The target here was an NAD+--asparagine ADP-ribosyltransferase-like protein from Bacilli, or perhaps one domain of it. The site is built mostly from helices and is crowded with lysines and arginines, whose long, mobile side chains carry positive charge. That poses a chemical problem. A binder can offer negative charge in return, but it must place that charge well, satisfy the polar groups in between, and decide what to do where the surface is less charged. The starting binder was a small protein whose two helices lay against this site, both rich in aspartate and glutamate.

Everything below, the structures as well as the verdicts on binding, was computed by a prediction model; no assay has tested any of it.

Target sequence: MATSTKNRGSGSVDNSRIDRSKLHSTYEERLAQTPVNNGKWTGERGESTFIHENDKVNEILIEVKKDGIDYSNAIPDFSPVSKGKVEIEGMSTDRNRNFKKADELLAEEWGVTTKEVKKFRKQNKLTWHELNDMRSMELVPSIINSKFGHLGGVSEVGKAEKKLLEGEFDG

Starting binder sequence: MTEEELEQSFKQAYELQMDQLETIMTDIEALKENPNAEQIAQVRKTKQKFLQDAEDFVNDLKDDVFEFLEDLED

Structure prediction before any mutation:
Amino acid sequence: MATSTKNRGSGSVDNSRIDRSKLHSTYEERLAQTPVNNGKWTGERGESTFIHENDKVNEILIEVKKDGIDYSNAIPDFSPVSKGKVEIEGMSTDRNRNFKKADELLAEEWGVTTKEVKKFRKQNKLTWHELNDMRSMELVPSIINSKFGHLGGVSEVGKAEKKLLEGEFDG
Amino acid sequence: MTEEELEQSFKQAYELQMDQLETIMTDIEALKENPNAEQIAQVRKTKQKFLQDAEDFVNDLKDDVFEFLEDLED
Repeated sequence: MATSTKNRGSGSVDNSRIDRSKLHSTYEERLAQTPVNNGKWTGERGESTFIHENDKVNEILIEVKKDGIDYSNAIPDFSPVSKGKVEIEGMSTDRNRNFKKADELLAEEWGVTTKEVKKFRKQNKLTWHELNDMRSMELVPSIINSKFGHLGGVSEVGKAEKKLLEGEFDG
Repeated sequence: MTEEELEQSFKQAYELQMDQLETIMTDIEALKENPNAEQIAQVRKTKQKFLQDAEDFVNDLKDDVFEFLEDLED
């Protein structure tokens, strides 16, 4: 596999070259982003359930019969509070671009307009969470996404891009 | 988009941002009393989340304001 030594400017990476078949973060990097206060772990940090003390968080979790958010491999599982899930092509570090793709796909799935999806997100206090596969996005409560620290798909894409740039200099 | 929908959008973004700012201020007050590396790292993470959510809010606001104004112009 030949690598190019050509420098074409600002160092952007072709998004299609990103290897989406594996994690680019390390376990230690993900673990460092997991919660350390405002709640407790039921077992090992990053490998058990984090129970948050925030009342608004717990009101949401009670509705889905959960005490907290389960982490495995230092990655949170937000699926119990997800209101929708789509797979986008070309997930990038630009969250606004990712959101637009996700809104369009969800609108198609629901048989509504993208404006209606955006309205639903805002009325229900939801945000898009980029998953670590660098393809999937889940529509989850904003406060859950904020209070349960993690590295997600945007971080994985960013690390993959950095590896590709470093490989250009090694080749 | 209606004026009520635009107002609701502002209120929701405002509430999220204010909650995160209050969390940051609470964590800073705790650090002043008992400084430690773990709490410092947590404050940095909360700040990063605040900035990310603020960027998301700004992008949503731009779209909402443009849509509202477009509806007024016929």

Each design changed the incumbent, meaning the best binder so far, and was compared with it.

The first design changed glutamate 38 to lysine, early in the binder's second helix. Within the binding region, this change was predicted to have a neutral influence on binding, so the starting binder remained the incumbent. Glu38 had packed on the target's Val36, and Lys38 did too. The new positive charge sat close to the target's Arg45, a likely source of mild repulsion, yet the prediction showed no clear cost.

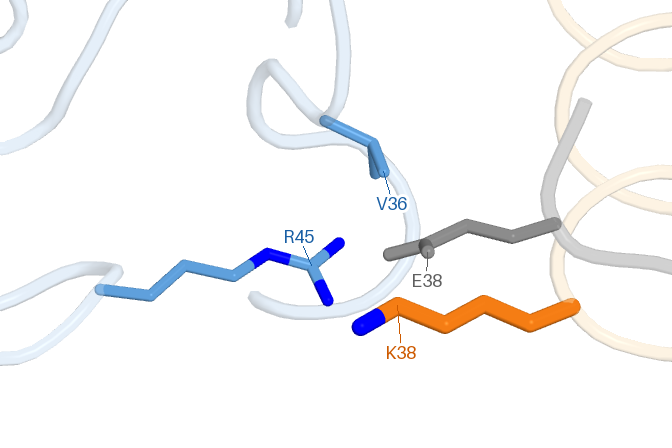
Glutamate 38 to lysine, with the old side chain in gray, the new one in orange, and the target's Val36 and Arg45 in blue. Here and below, any dashes link polar atoms that lie close in one sampled model; the text follows the consensus of the predictions, so the two can differ.

Next came glutamate 15 to glutamine, midway along the first helix. With this change in place, the binder was predicted to bind the target worse, and the incumbent stayed. Glu15 had formed a salt bridge with the target's Lys125. Glutamine is similar in size but uncharged, so losing that attraction probably mattered. The model was unsure how this variant sat on the target, so its new contacts cannot be read.

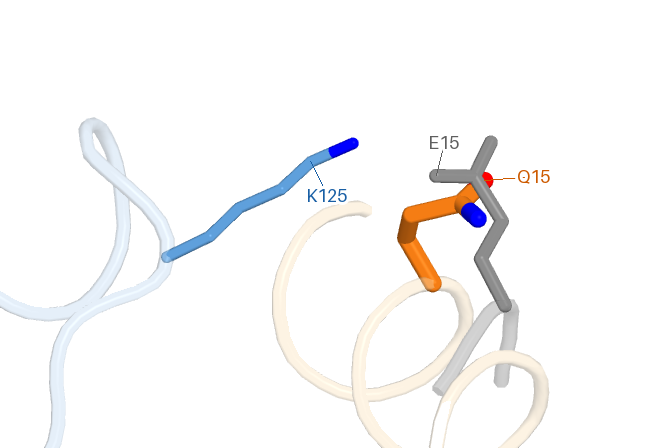
Glutamate 15 to glutamine, shown with the target's Lys125.

The third design changed glutamate 5 to aspartate, near the beginning of the first helix. In relation to the incumbent, the binder was predicted to be unchanged in binding, and the change was not kept. Both side chains packed on the target's Lys119 and formed a salt bridge with it. The shorter acid kept the negative charge, which plausibly explains the tie.

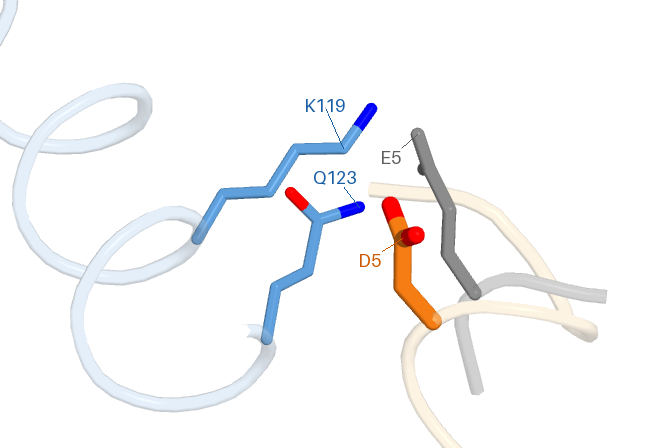
Glutamate 5 to aspartate, shown with the target's Lys119 and Gln123.

Asparagine 59 to tryptophan followed, in the later half of the second helix. What it did to predicted binding was leave it as it was, and the incumbent stood. Asn59 had packed on the target's Asn96, and Trp59 still did. The much larger aromatic ring brought no new recorded partner, which may be why its bulk earned nothing.

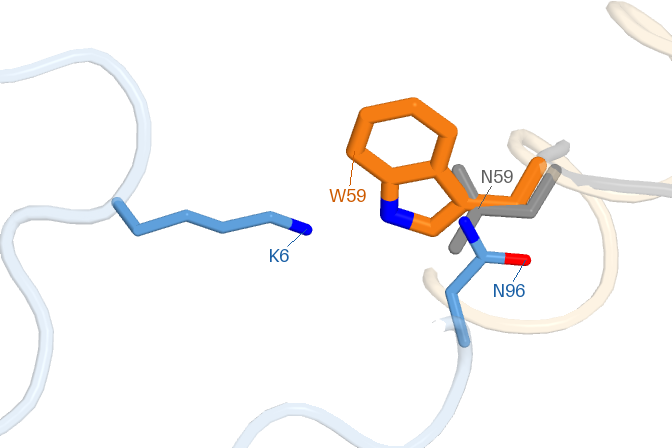
Asparagine 59 to tryptophan, shown with the target's Lys6 and Asn96.

One position further on, aspartate 60 was changed to glutamate. The predicted affinity was improved, and this design became the incumbent. Asp60 had only packed on the target's Lys122; Glu60 kept that contact and added salt bridges with Arg121 and Lys122. The longer acid probably reached the positive charges better, despite lying close to the target's Asp103, a like charge. Nearby acids also traded partners, with Asp63 moving from Lys118 to Lys100.

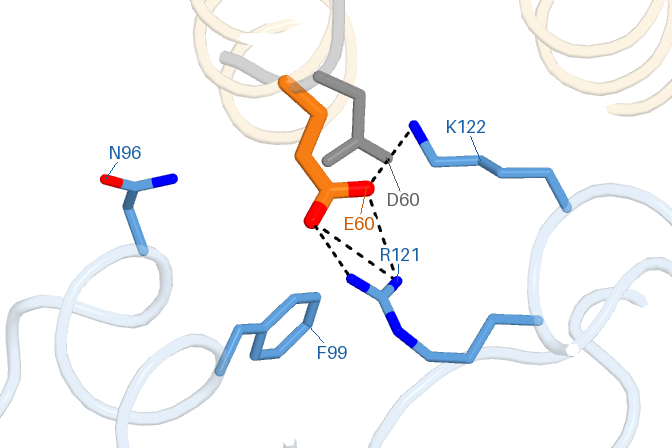
Aspartate 60 to glutamate, shown with the target's Asn96, Phe99, Arg121 and Lys122.

With Glu60 in place, the next design changed glutamine 12 to asparagine, on the first helix. The change was predicted to favor binding strongly, far beyond the incumbent, and it was carried forward. Gln12 had packed on the target's Lys125. Asn12 kept that packing and its side chain gained a hydrogen bond to the backbone of Lys122. The shorter amide seems to have suited this spot better. Met1, Glu5 and Ser9 also gained contacts with the target, so the benefit may have spread along the helix.

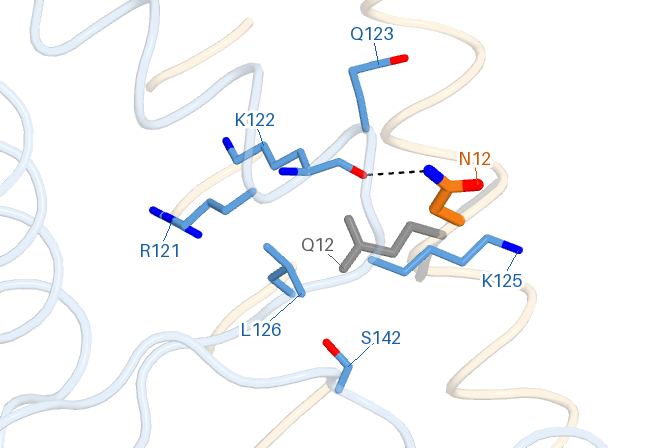
Glutamine 12 to asparagine, shown with the target's Arg121, Lys122, Gln123, Lys125, Leu126 and Ser142.

The incumbent now held Asn12 and Glu60. Aspartate 63 to glutamate, on the second helix, came next. With it in place, the binder was predicted to bind about the same, and Asp63 was retained. Asp63 had a salt bridge with the target's Lys100; Glu63 bridged both Lys100 and Lys118. Elsewhere, however, the binder's Asp71 lost its salt bridge with Lys115, which may have offset the gain.

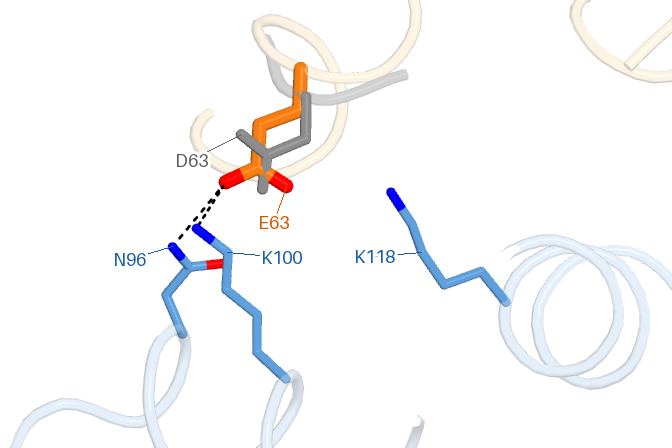
Aspartate 63 to glutamate, shown with the target's Asn96, Lys100 and Lys118.

The following design returned to position 60 and changed glutamate to methionine. In relation to the incumbent, the binder was predicted to be severely impaired in binding, and Glu60 stayed. Met60 still packed on the target's Lys122, but the salt bridge with Arg121 was gone, and the binder's Asp63 and Asp64 each lost one as well. An uncharged side chain probably could not replace the acid among so many positive charges.

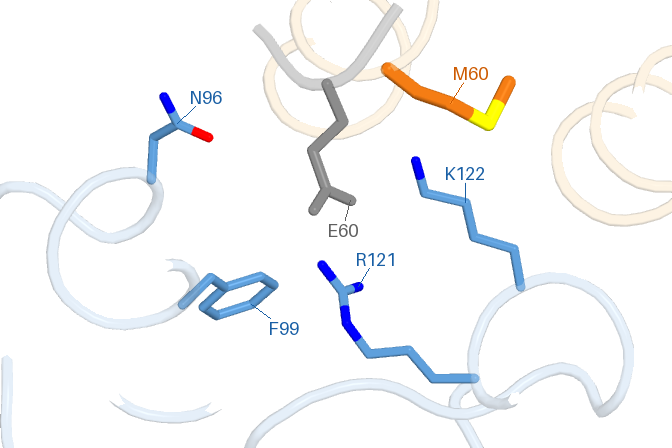
Glutamate 60 to methionine, shown with the target's Asn96, Phe99, Arg121 and Lys122.

Glutamate 60 to phenylalanine was then tried at the same place. What it did to predicted binding was weaken it greatly, and the incumbent was unchanged. Phe60 held no steady contact with the target, whereas Glu60 had packed on Lys122 and bridged Arg121. The loss of charge again fits the result. A few polar contacts appeared elsewhere, including one from Ser9 to the target's Gln123, but they did not rescue the design.

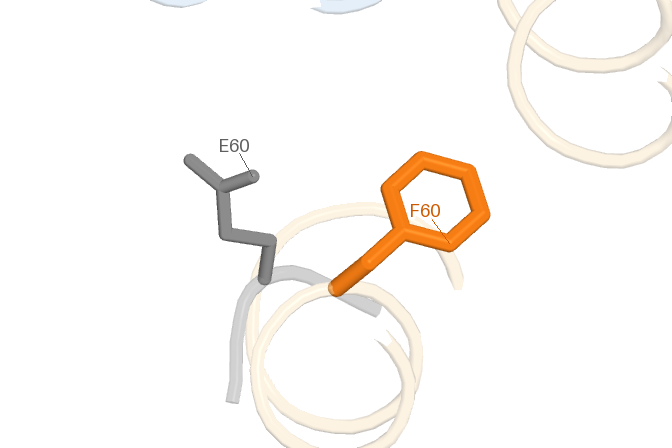
Glutamate 60 to phenylalanine, with the old binder laid onto the new pose and no target residue close enough to be drawn.

Attention then moved back to position 5, where glutamate was changed to serine. The predicted affinity was compromised, and Glu5 was kept. In the incumbent, Glu5 packed on the target's Lys119 and Gln123, bridged Lys119, and hydrogen-bonded to Gln123 through its own backbone. Ser5 had only a faint contact with Lys119. Being small and uncharged, it probably left that lysine without a partner.

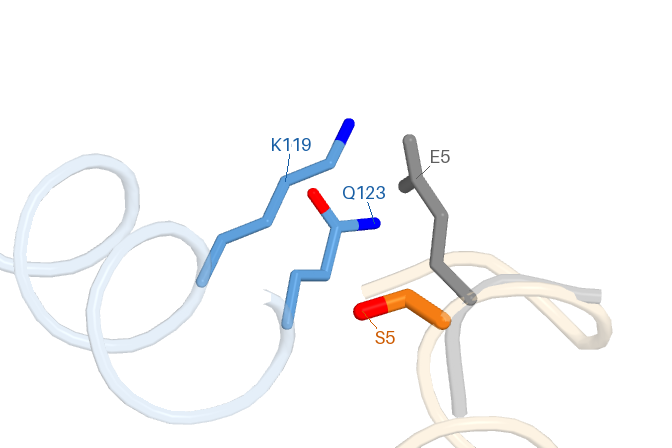
Glutamate 5 to serine, shown with the target's Lys119 and Gln123.

Glutamate 5 to tryptophan tested a large side chain in the same spot. The change was predicted to disfavor binding, and the incumbent held. Trp5 still packed on the target's Lys119 and Gln123, but the salt bridge and the backbone hydrogen bond had disappeared. Packing alone evidently did not make up for them in the prediction; the missing negative charge is the likeliest reason.

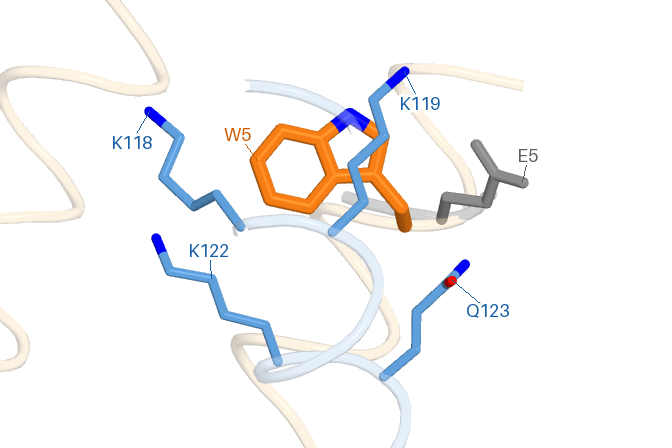
Glutamate 5 to tryptophan, shown with the target's Lys118, Lys119, Lys122 and Gln123.

Glutamine 8 to threonine came next, one turn along the first helix. With this change, the binder was predicted to bind the target equally well, and Gln8 remained. Gln8 had only grazed the target's Gln123, while Thr8 packed on it. One modest contact between uncharged side chains was perhaps too little to shift the balance.

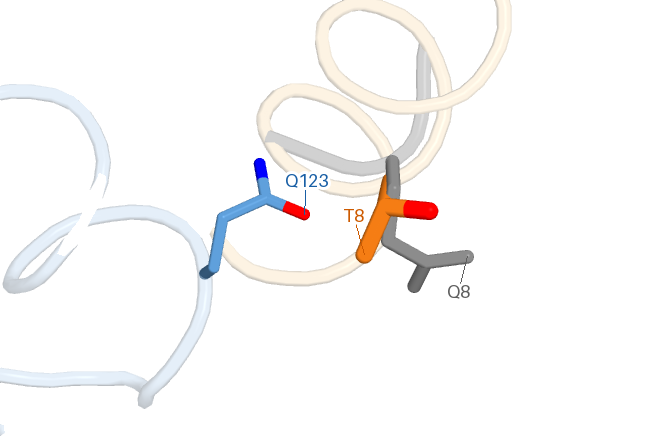
Glutamine 8 to threonine, shown with the target's Gln123.

Glutamate 5 to aspartate was then repeated, this time with Asn12 and Glu60 present. In relation to the incumbent, the binder was again predicted to be unchanged in binding, and the change was not adopted. Asp5 packed on the target's Lys119 but showed no salt bridge, and neighboring contacts were reshuffled. Retaining a negative charge near the lysine may have been enough, even without a defined bridge.

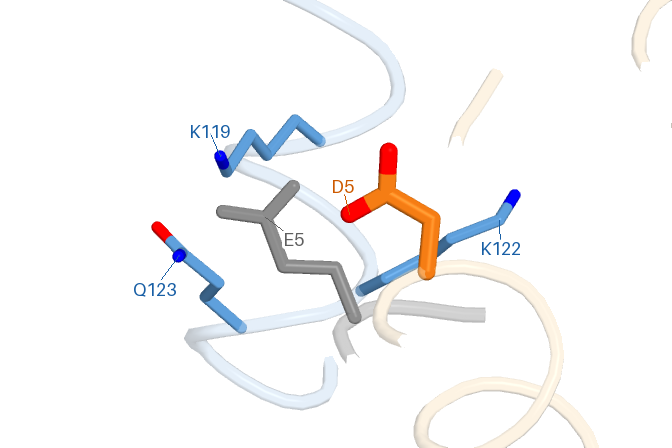
Glutamate 5 to aspartate in the later incumbent, shown with the target's Lys119, Lys122 and Gln123.

The next design changed the binder's lysine 45 to alanine, on the second helix. What it did to predicted binding was strengthen it, and the incumbent now carried Ala45 alongside Asn12 and Glu60. The lysine's side chain had hydrogen-bonded to the backbone of the target's Ala32 and Thr34, and alanine gave that up while still packing on Gln33. Lys45 had also sat near the target's Arg45, so relief from that repulsion is a plausible reason for the gain.

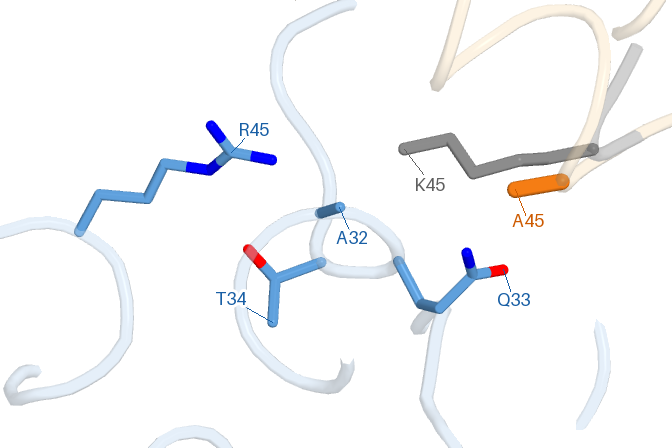
Lysine 45 to alanine, shown with the target's Ala32, Gln33, Thr34 and Arg45.

Asparagine 12 to tryptophan revisited the first helix. The predicted affinity was compromised, and Asn12 stayed. Trp12 packed on the target's Lys122 and Lys125, but the side-chain hydrogen bond to the backbone of Lys122 was lost, along with contacts from Met1, Glu5 and Asp71. A bulky aromatic seems a poor substitute for a small polar group here.

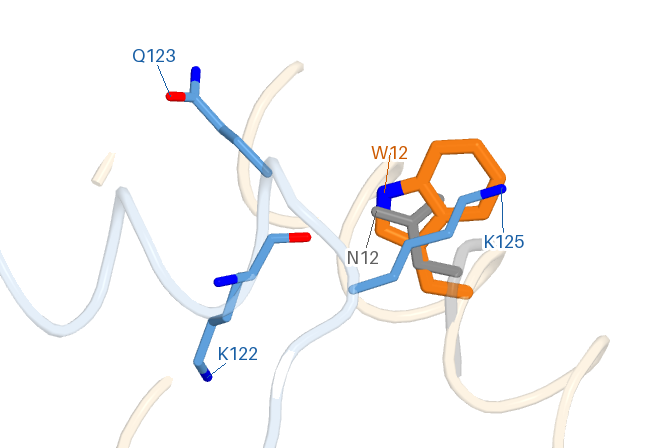
Asparagine 12 to tryptophan, shown with the target's Lys122, Gln123 and Lys125.

Aspartate 19 to glutamate followed, further along the same helix. The change was predicted to have a neutral influence on binding, and Asp19 was retained. Asp19 had barely met the target's Ile143 and Lys147. Glu19 gained salt bridges with Lys56 and Lys147, a hydrogen bond to Asn54, and more packing. The contacts do not explain why so many additions brought no predicted benefit.

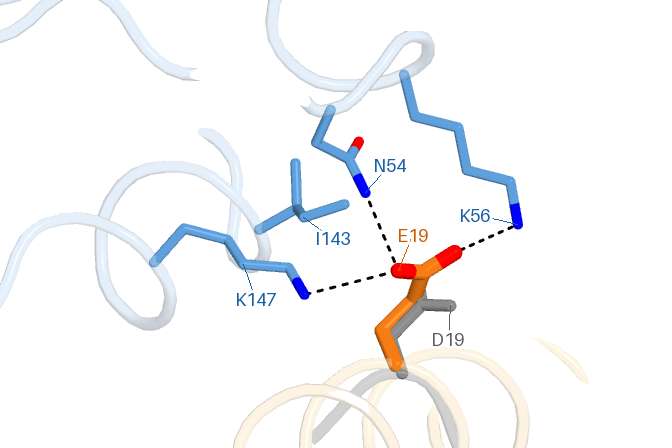
Aspartate 19 to glutamate, shown with the target's Asn54, Lys56, Ile143 and Lys147.

Glutamate 5 to lysine then reversed the charge at position 5. With it in place, the binder was predicted to bind the target worse, and Glu5 stayed. Lys5 kept the packing on the target's Gln123 and the backbone hydrogen bond to it, but lost both packing and salt bridge at Lys119. A positive side chain would be expected to repel that lysine.

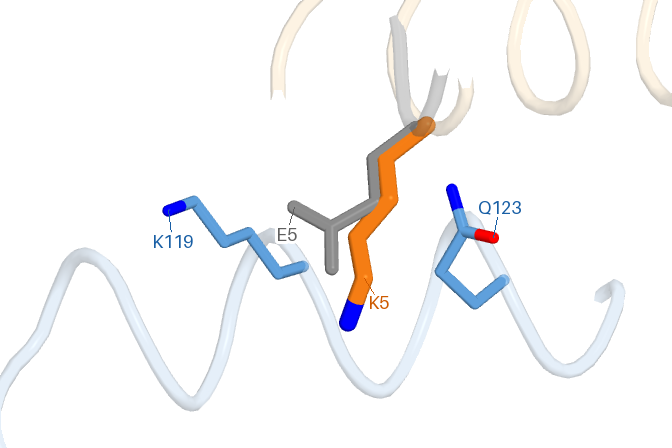
Glutamate 5 to lysine, shown with the target's Lys119 and Gln123.

Aspartate 71 to glutamate was tried near the end of the second helix. In relation to the incumbent, the binder was predicted to be unchanged in binding, and Asp71 remained. Its salt bridge with the target's Lys115 shrank to a slight contact in Glu71. The negative charge was still present, which may be why so little changed.

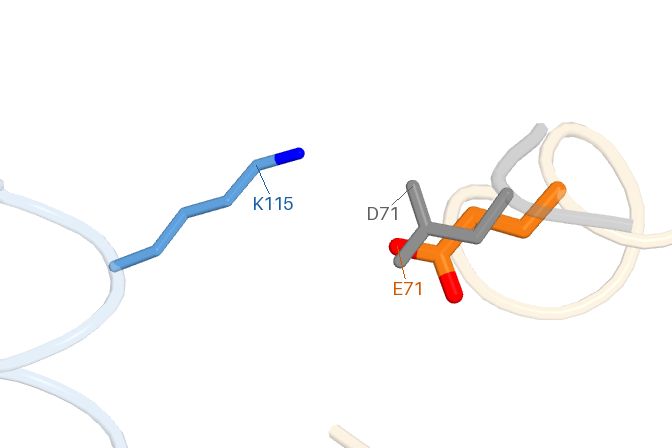
Aspartate 71 to glutamate, shown with the target's Lys115.

That was the last design. The overall best was therefore the binder with asparagine 12, alanine 45 and glutamate 60, predicted to bind far better than the starting one.

Final binder sequence: MTEEELEQSFKNAYELQMDQLETIMTDIEALKENPNAEQIAQVRATKQKFLQDAEDFVNELKDDVFEFLEDLED

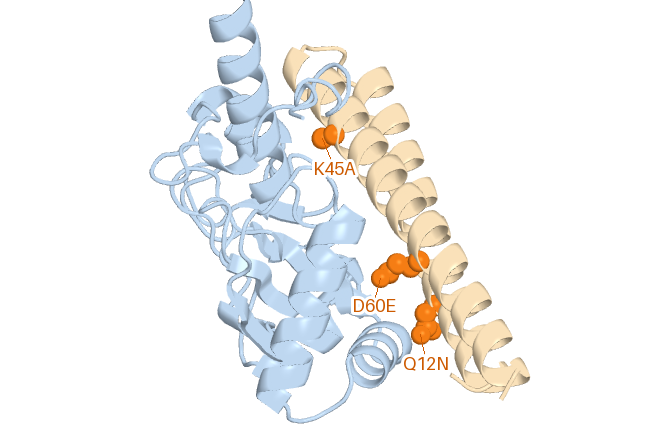
The whole final complex, with the target in pale blue, the binder in pale orange, and the side chains that differ from the start as orange spheres.

Taken together, the predictions favor a binder that meets this target's positive charge with well-placed acids. Position 60 showed this most strongly: glutamate, near Arg121 and Lys122, outdid aspartate, while methionine and phenylalanine were far worse. Position 5, facing Lys119, accepted either acid but not serine, tryptophan or lysine. Position 15, near Lys125, also appeared to need its charge, though only glutamine was tested there.

Position 12 favored a small polar side chain. Asparagine, which could hydrogen-bond to the backbone of Lys122, did better than glutamine or tryptophan. At position 45, close to the target's Arg45, small and neutral alanine was favored over lysine, although no other replacement was tried.

What to avoid, on these predictions, is trading a key acid for a greasy or neutral side chain, or expecting an aromatic to win by bulk alone. Positive charge was unfavorable at position 5 and apparently at 45, but lysine was tolerated at 38, so nearby like charge is a warning rather than a rule. Extra contacts were no guarantee either: longer acids at 19 and 63 gained salt bridges without a predicted improvement. The changes tried at 8, 59 and 71 were also neutral, which makes those positions look more forgiving, at least toward the side chains tested.